The target was an anti-sigma factor antagonist from Streptosporangiales: MTLIDTAPLGGATASAPAGSALTLIHLCGDIDIFTTSQLRQRLLDALDYSTGLLVLNLSQVTFCGAGGLGVLIGVQGRARARGITLALTGVPLRVARLLRITGLDRRLPIMA

The starting nanobody, numbered sequentially along its chain, was: QVQLQESGGGLVQPGGSLRLSCAASGFTFDDYLDSWVRQAPGEGREWVSSIDSRSGSTYYADSVKGRFTIARDNVKNTLYLLMDSLKSDDTAVYYCARMDLDYDDRISWGQGTQVTVSS

In silico complex, binder last:
């Protein structure tokens, strides 16, 4: 699995937290039992510097298993607790079906 | 590359209304998210509202829900923010931003327009 990230908005030093009102993260590749731990940590790190809207672009995700949905559910819970809106875009049809089965499509803004 | 320019800011009394505009020019992909972000003096940037270019779906921060309306005129390639029931804590520089949702992870920003809510 390969994750593609955007640069944070505004400047930051190594000693100062940077907040970003808009964050876009492009996800790609397979999300499976071999990759979910790294994905979870990456998304939690993104939440630590996000302050408003975090958009996950799934257009280049080739596979997402049950573990990947678990990561998204956990990250959504933490985003909600911090007042961060988590939204998905570019969701492939197979992933959209999984989101529907789990009810996540009703809990997250899915952008066209 | 897209270029964004805000207008419509000014001084208004509490309870008043303003309409901000953001004119877009230059190259534009089909899938983007247009947003308003504000920054009060001495504060970090705060996301205000977003609108999806394809679906037209709108999203609002809790602090502005019910008072602000985001809209887009696709013929004029212009983004609007209609602000009603303004409060002193809405005082900020308001920026528009366009987030490309296709193959580019670029966020394009305008220069900002000042909104001051003062009695």
């Amino acid at each position: 699995m390969t994750l593609i990230d955007t640069a944070p908005l505004g400047g930051a030093t190594a000693s100062a937290p940077a907040g970003s009102a808009l964050t876009l993260i492009h996800l790609c590749g397979d999300i499976d039992i071999f990759t979910t731990s790294q994905l979870r940590q990456r998304l939690l790190d993104a939440l630590d510097y996000s302050t408003g809207l975090l958009v996950l672009n799934l257009s280049q995700v080739t596979f997402c298993g049950a573990g990947g949905l678990g990561v998204l559910i956990g990250v959504q819970g933490r985003a909600r607790a911090r007042g961060i809106t988590l939204a998905l875009t570019g969701v492939p049809l197979r992933v959209a079906r999984l989101l529907r089965i789990t009810g996540l499509d009703r809990r997250l803004p899915i952008m066209a | 590359q897209v270029q964004l320019q805000e207008s419509g800011g000014g001084l208004v009394q509490p309870g008043g209304s303003l309409r901000l505009s953001c004119a877009a020019s230059g190259f534009t992909f089909d899938d983007y998210l247009d947003s308003w972000v504000r920054q009060a003096p001495g504060e970090g940037r705060e996301w205000v509202s977003s609108i999806d270019s394809r679906s037209g779906s709108t999203y609002y921060a809790d602090s502005v829900k019910g008072r602000f309306t985001i809209a887009r005129d696709n013929v004029k390639n212009t983004l609007y923010l209609l602000m009603d029931s303004l409060k002193s804590d809405d005082t900020a520089v308001y920026y528009c931003a366009r987030m490309d949702l296709d193959y580019d992870d670029r966020i394009s920003w305008g220069q900002g327009t000042q909104v001051t809510v003062s009695s």

All structures and binding effects here are model predictions, and experiments might show otherwise.

## Round 1: Ser35Trp

Binder Ser35, in CDR1, rested against target Leu22. Introduced into the starting design, the first incumbent, Ser35Trp compromised the predicted affinity. The variant could not be placed reliably on the target, perhaps because an indole needed more room than this position offered.

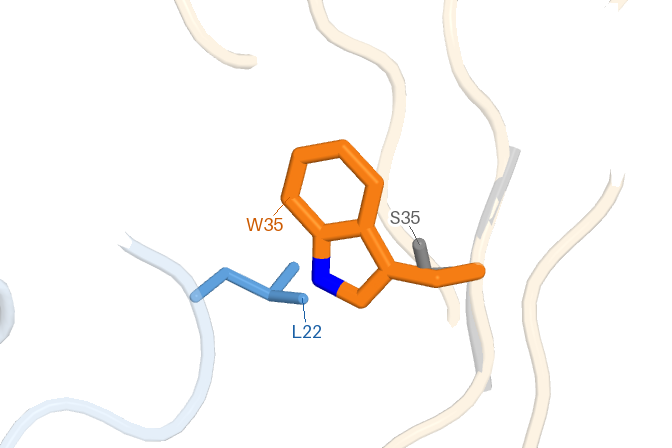
Ser35Trp overlaid on the earlier pose near target Leu22, with the old side chain gray, the new one orange and target residues blue. In every panel, a dashed line is a polar contact in that particular model; only those that persist from model to model count as bonds in the text.

## Round 2: Asp102Ser

In CDR3, Asp102 only grazed target His26 and Asn57. For this binder, Asp102Ser was predicted to be binding-neutral and was not kept. Serine grazed the same residues, while the pose shifted to bring binder Trp47 against target Thr85 and binder Tyr103 against target Gln60. The carboxylate apparently contributed little.

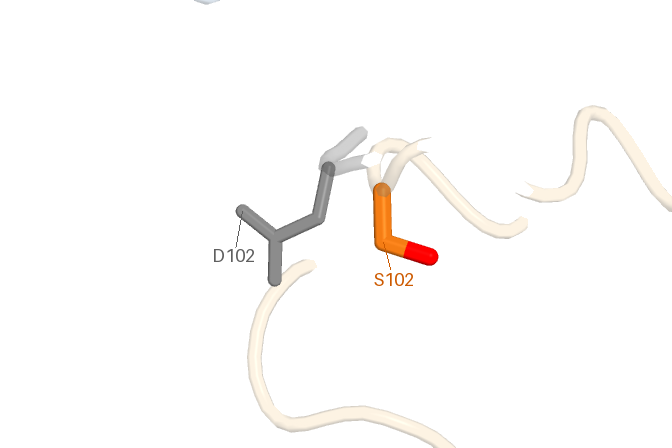
Asp102Ser, with no target residue near enough to draw.

## Round 3: Ser50Arg+Tyr59Ala

Within CDR2, Ser50 lightly touched target Leu53, and Tyr59 lay against target Pro109 and Met111. For Ser50Arg+Tyr59Ala, modelled binding was lower than the incumbent's, and no dependable pose emerged. A bulky charge beside leucine or the loss of aromatic packing could each have been responsible.

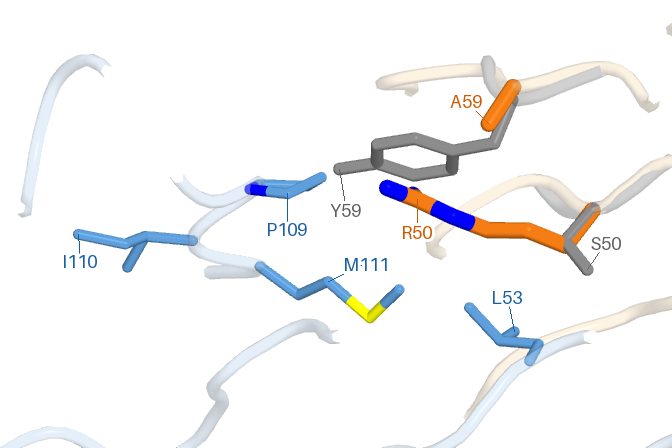
Ser50Arg+Tyr59Ala overlaid on the earlier pose, with target Leu53, Pro109, Ile110 and Met111.

## Round 4: Ser50His+Asp102Glu

Binder Ser50 bordered target Leu53, while binder Asp102 skirted target His26 and Asn57. Introduced together, Ser50His+Asp102Glu gave a poorer computed affinity and an uncertain placement. Crowding by the imidazole was a plausible cause, although neither mutation was tried alone.

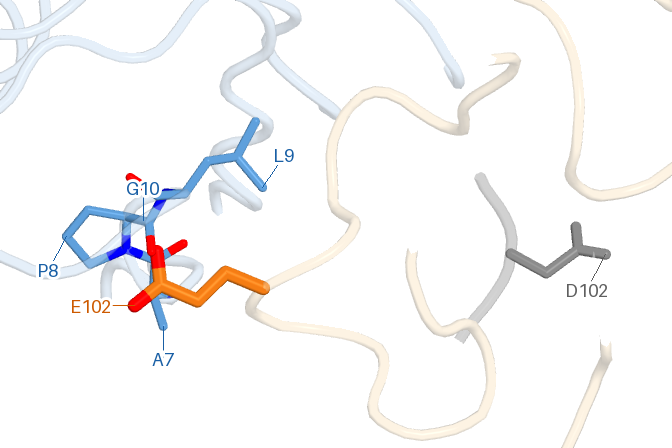
Asp102Glu overlaid on the earlier pose, with target Ala7, Pro8, Leu9 and Gly10.

## Round 5: Leu33Lys

Leu33 of CDR1 made a hydrophobic contact with target Met111. Leu33Lys was predicted to hinder binding, and the variant had no well-defined pose. Lysine probably brought a charge into a nonpolar patch that could not compensate for stripping away its water.

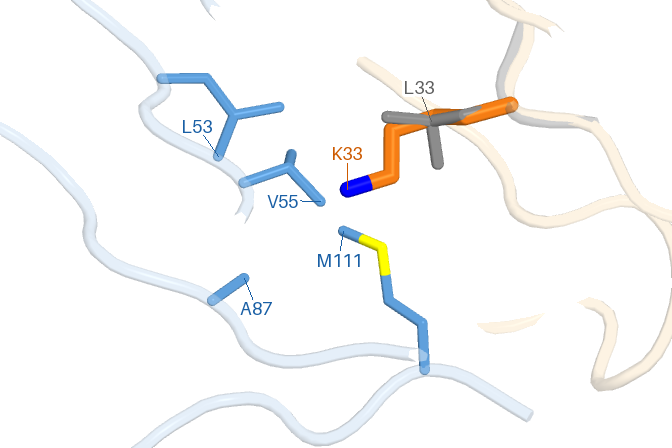
Leu33Lys overlaid on the earlier pose, with target Leu53, Val55, Ala87 and Met111.

## Round 6: Asp105Tyr

Asp105 of CDR3 brushed target Thr6, Leu24 and His26. For Asp105Tyr, expected binding to the target was lower. The complex was too uncertain to assign contacts, though a rigid ring may have fitted poorly in this part of the loop.

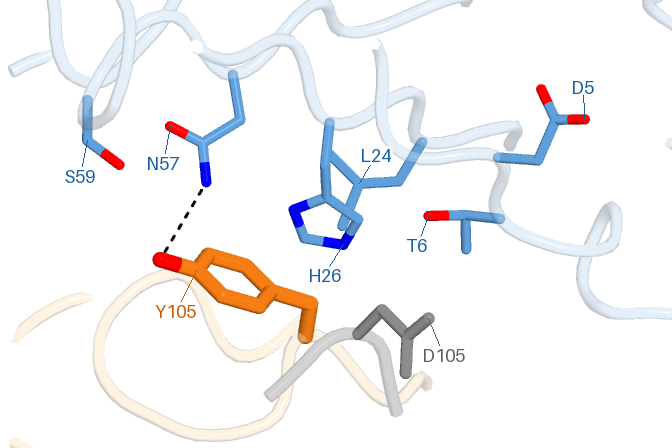
Asp105Tyr with target Asp5, Thr6, Leu24, His26, Asn57 and Ser59.

## Round 7: Leu33Arg+Arg54Phe

Binder Leu33 leaned on target Met111, whereas Arg54 of CDR2 had no lasting partner. Placed in the incumbent, Leu33Arg+Arg54Phe reduced the predicted affinity and left the pose unresolved. This echoed the apparent cost of charge in Leu33Lys, although the phenylalanine may also have mattered.

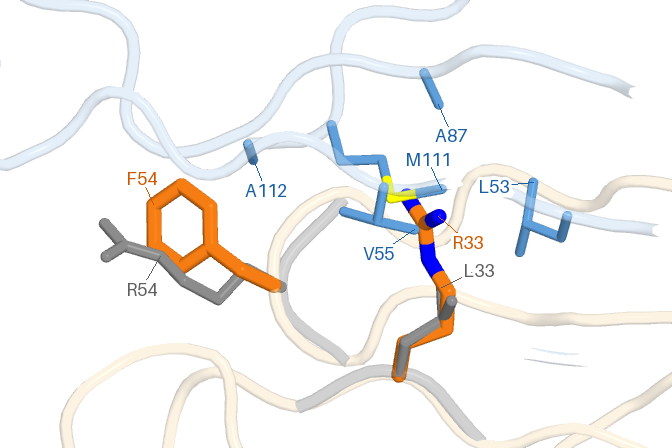
Leu33Arg+Arg54Phe overlaid on the earlier pose, with target Leu53, Val55, Ala87, Met111 and Ala112.

## Round 8: Ser35Tyr+Leu101Trp

Binder Ser35 met target Leu22, and Leu101 of CDR3 formed a backbone hydrogen bond to target Asn57. Ser35Tyr+Leu101Trp hindered modelled binding, and no trustworthy arrangement was found. Either aromatic group might have been too large, as Ser35Trp had suggested for the first site.

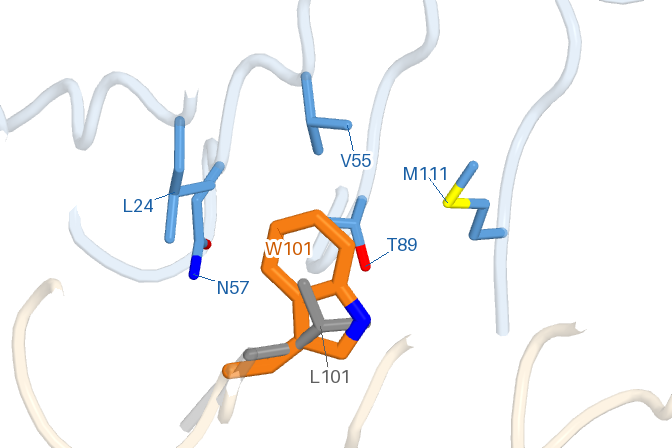
Leu101Trp overlaid on the earlier pose, with target Leu24, Val55, Asn57, Thr89 and Met111.

## Round 9: Leu101His

Binder Leu101, hydrogen-bonded through its backbone to target Asn57, was next mutated alone. For Leu101His, predicted binding was lower and the placement doubtful. Since histidine offers the same backbone groups, leucine's shape and nonpolar character probably mattered too.

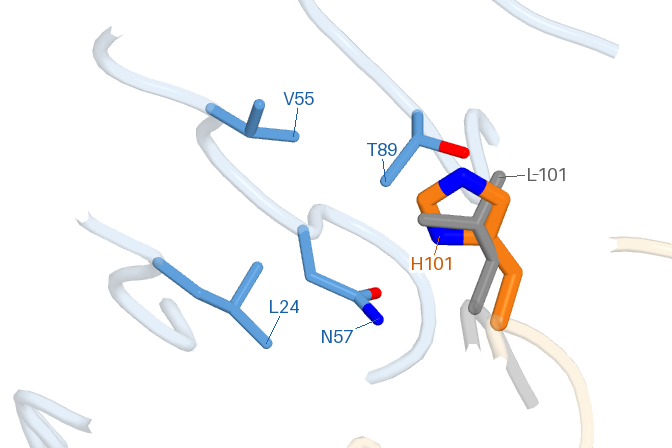
Leu101His with target Leu24, Val55, Asn57 and Thr89.

## Round 10: Asp105Lys

Binder Asp105 lay at the fringe of target Thr6, Leu24 and His26. Introducing Asp105Lys roughly conserved the computed affinity, so the starting design remained the incumbent. Lysine settled against target His26 without evident benefit, suggesting that the position did not depend on the sign of its charge.

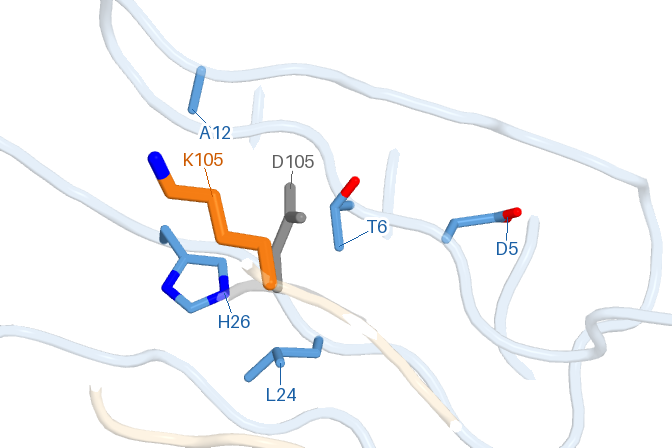
Asp105Lys with target Asp5, Thr6, Ala12, Leu24 and His26.

## Round 11: Asp52Pro+Asp104Pro

Asp52 of CDR2 grazed target Met111 and Ala112, and Asp104 of CDR3 grazed target His26. Asp52Pro+Asp104Pro was predicted to help binding greatly, and the variant became the incumbent. Pro104 rested on target His26, while Pro52 only brushed Met111. In the framework, Arg45 gained a backbone hydrogen bond to target Thr51, and Trp47 reached target Thr85. The prolines may have stiffened the loops or relieved the burial of charge, but their contributions could not be separated.

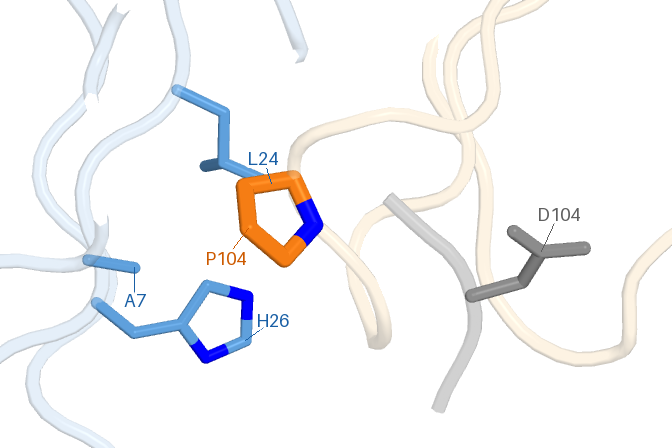
Asp104Pro with target Ala7, Leu24 and His26, the earlier binder superimposed on the new pose.

## Round 12: Arg54Pro

Binder Arg54 now made a glancing contact with target Ala112. For Arg54Pro, modelled binding was lower than that of the new incumbent. Proline found no stable partner and the pose shifted, possibly because its ring constrained CDR2 unfavorably.

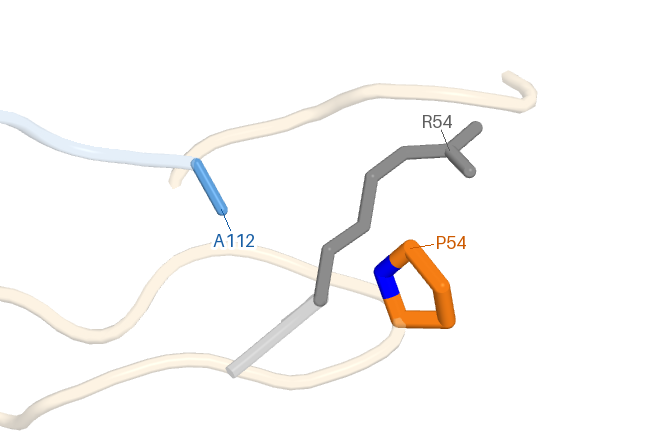
Arg54Pro with target Ala112.

## Round 13: Tyr103Phe

Tyr103 of CDR3 lightly touched target Leu24 and His26. Introduced into the binder, Tyr103Phe left the expected affinity about the same and was not adopted. Phenylalanine still brushed His26, so the hydroxyl seemed dispensable in this background.

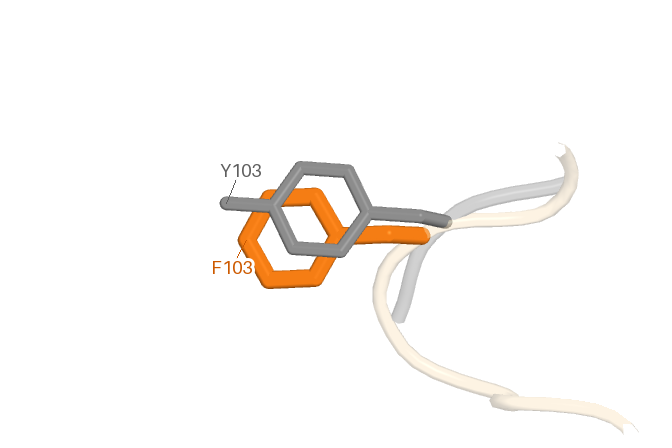
Tyr103Phe, the earlier binder superimposed on the new pose, with no target residue near enough to draw.

## Round 14: Ser50Glu+Asp102Thr

Binder Ser50 skirted target Leu53 and Met111, and binder Asp102 just reached target His26. Ser50Glu+Asp102Thr severely hindered predicted binding. The nanobody took a different pose, in which Glu50 formed a salt bridge with target Arg94 and Thr102 grazed target Arg107. The original hydrophobic site may have been unable to accommodate glutamate, though the pairing left the cause open.

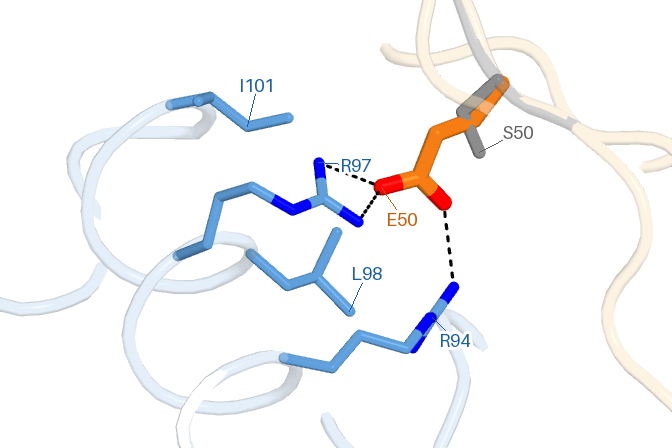
Ser50Glu with target Arg94, Arg97, Leu98 and Ile101, the earlier binder superimposed on the new pose.

## Round 15: Ser50Asp

Binder Ser50, in marginal contact with target Leu53 and Met111, was then changed by itself. For Ser50Asp, computed binding was far lower, with no credible pose. Together with the arginine, histidine and glutamate variants, this suggested a confined, nonpolar setting suited to a small, uncharged residue.

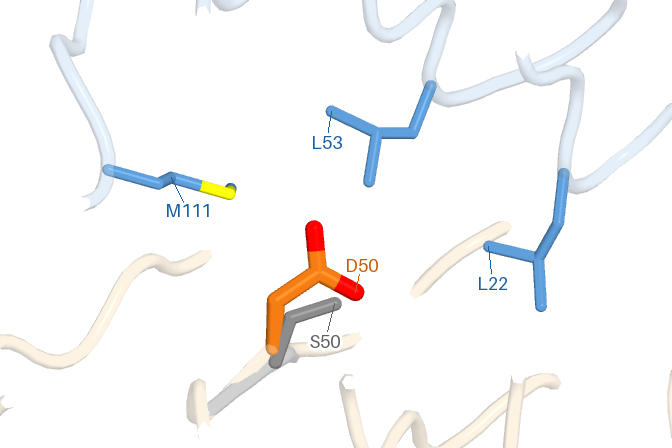
Ser50Asp overlaid on the earlier pose, with target Leu22, Leu53 and Met111.

## Round 16: Asp100Glu

Asp100 of CDR3 made slight contact with target Leu24. Added to the two prolines, Asp100Glu improved the predicted affinity and was carried forward. Glutamate still only grazed Leu24, but in CDR2, Pro52 now lay against target Ala112 and Ser55 hydrogen-bonded to that residue's backbone. The local contacts did not explain the gain, which may have been indirect.

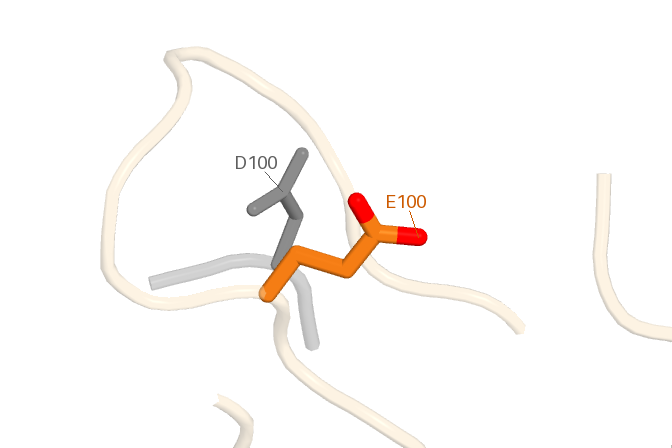
Asp100Glu, with no target residue near enough to draw.

## Round 17: Asp105Gly

In this incumbent, Asp105 brushed target Ile4. Asp105Gly helped modelled binding and was retained. Glycine itself scarcely met target His26, but binder Tyr103 now rested on that histidine, and binder Trp47 on target Met111. Since lysine had also removed the negative charge without benefit, and tyrosine had fared worse, glycine's small size or backbone freedom was the likelier explanation.

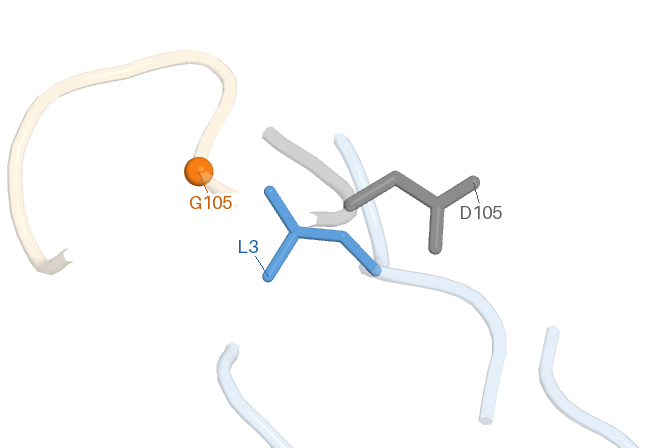
Asp105Gly with target Leu3, the earlier binder superimposed on the new pose.

## Round 18: Gly105Asp+Arg106Asn

Gly105 bordered target His26, while its CDR3 neighbor Arg106 had no persistent contact. For Gly105Asp+Arg106Asn, predicted binding was lower. Neither new residue engaged the target steadily, the pose shifted, and binder Tyr103 lost its packing against target His26. Undoing the glycine could account for this, although an effect of Arg106Asn was not excluded.

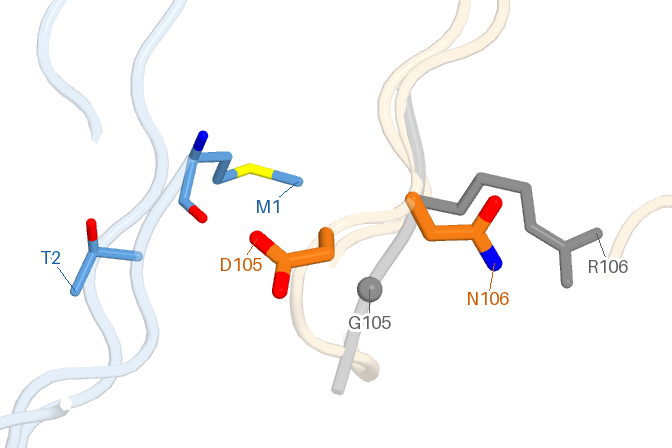
Gly105Asp+Arg106Asn with target Met1 and Thr2, the earlier binder superimposed on the new pose.

## Round 19: Ile107Arg

Ile107 of CDR3 sat against target Leu22. Introduced into the incumbent, Ile107Arg compromised the expected affinity. Arginine lay along target Ala7 and Leu22 and hydrogen-bonded to both backbones. Binder Arg45 and Tyr95 also met target Pro17, and binder Trp109 met target Ala16. These added contacts did not explain the loss, which might have reflected the cost of burying a charge beside leucine.

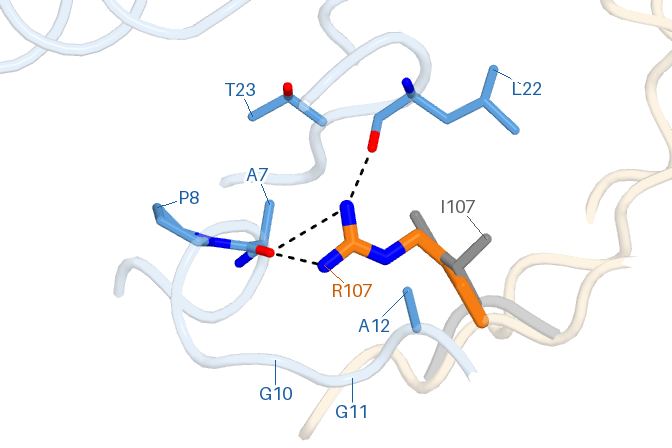
Ile107Arg with target residues including Ala7, Pro8, Leu22 and Thr23, the earlier binder superimposed on the new pose.

## The final design and the target's preferences

The best design, from round 17, carried Asp52Pro+Asp100Glu+Asp104Pro+Asp105Gly and was predicted to bind far better than the start: QVQLQESGGGLVQPGGSLRLSCAASGFTFDDYLDSWVRQAPGEGREWVSSIPSRSGSTYYADSVKGRFTIARDNVKNTLYLLMDSLKSDDTAVYYCARMELDYPGRISWGQGTQVTVSS

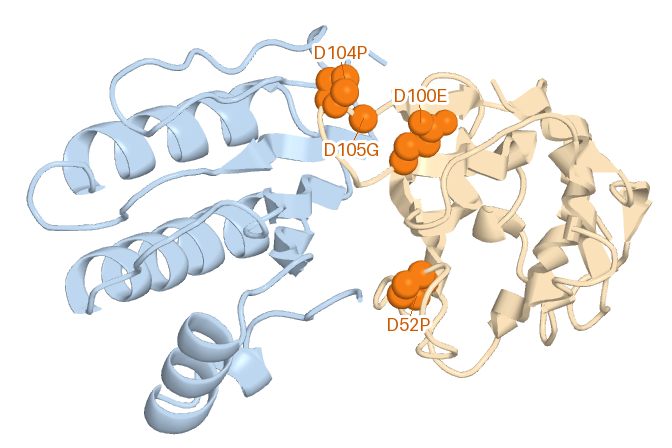
The final complex, with the target pale blue, the binder pale orange and side chains differing from the start as orange spheres.

The predictions favored hydrophobic coverage of the target's strands and adjoining loops. In the confidently modelled final interface, binder Ser35, Val37, Met99, Ile107 and Trp109 surrounded target Leu22, with Met99 extending to target Leu24 and Val55. Binder Leu33, Trp47, Pro52 and Tyr59 gathered around target Met111, and Trp47 also covered target Gly52, Leu53 and Thr85. Hydrogen bonds involving backbone groups linked binder Arg45, Ser55, Tyr59, Leu101 and Pro104 to target Thr51, Ala112, Ile110, Asn57 and His26, respectively.

On the binder, the predictions favored leucine at 33 and 101, isoleucine at 107, and small, neutral residues at 35 and 50. They also preferred the proline pair at 52 and 104, glutamate at 100 and glycine at 105, while tolerating serine at 102 and phenylalanine at 103. They argued against charge at 33, 50 and 107, aromatic bulk at 35, 101 and 105, and proline at 54.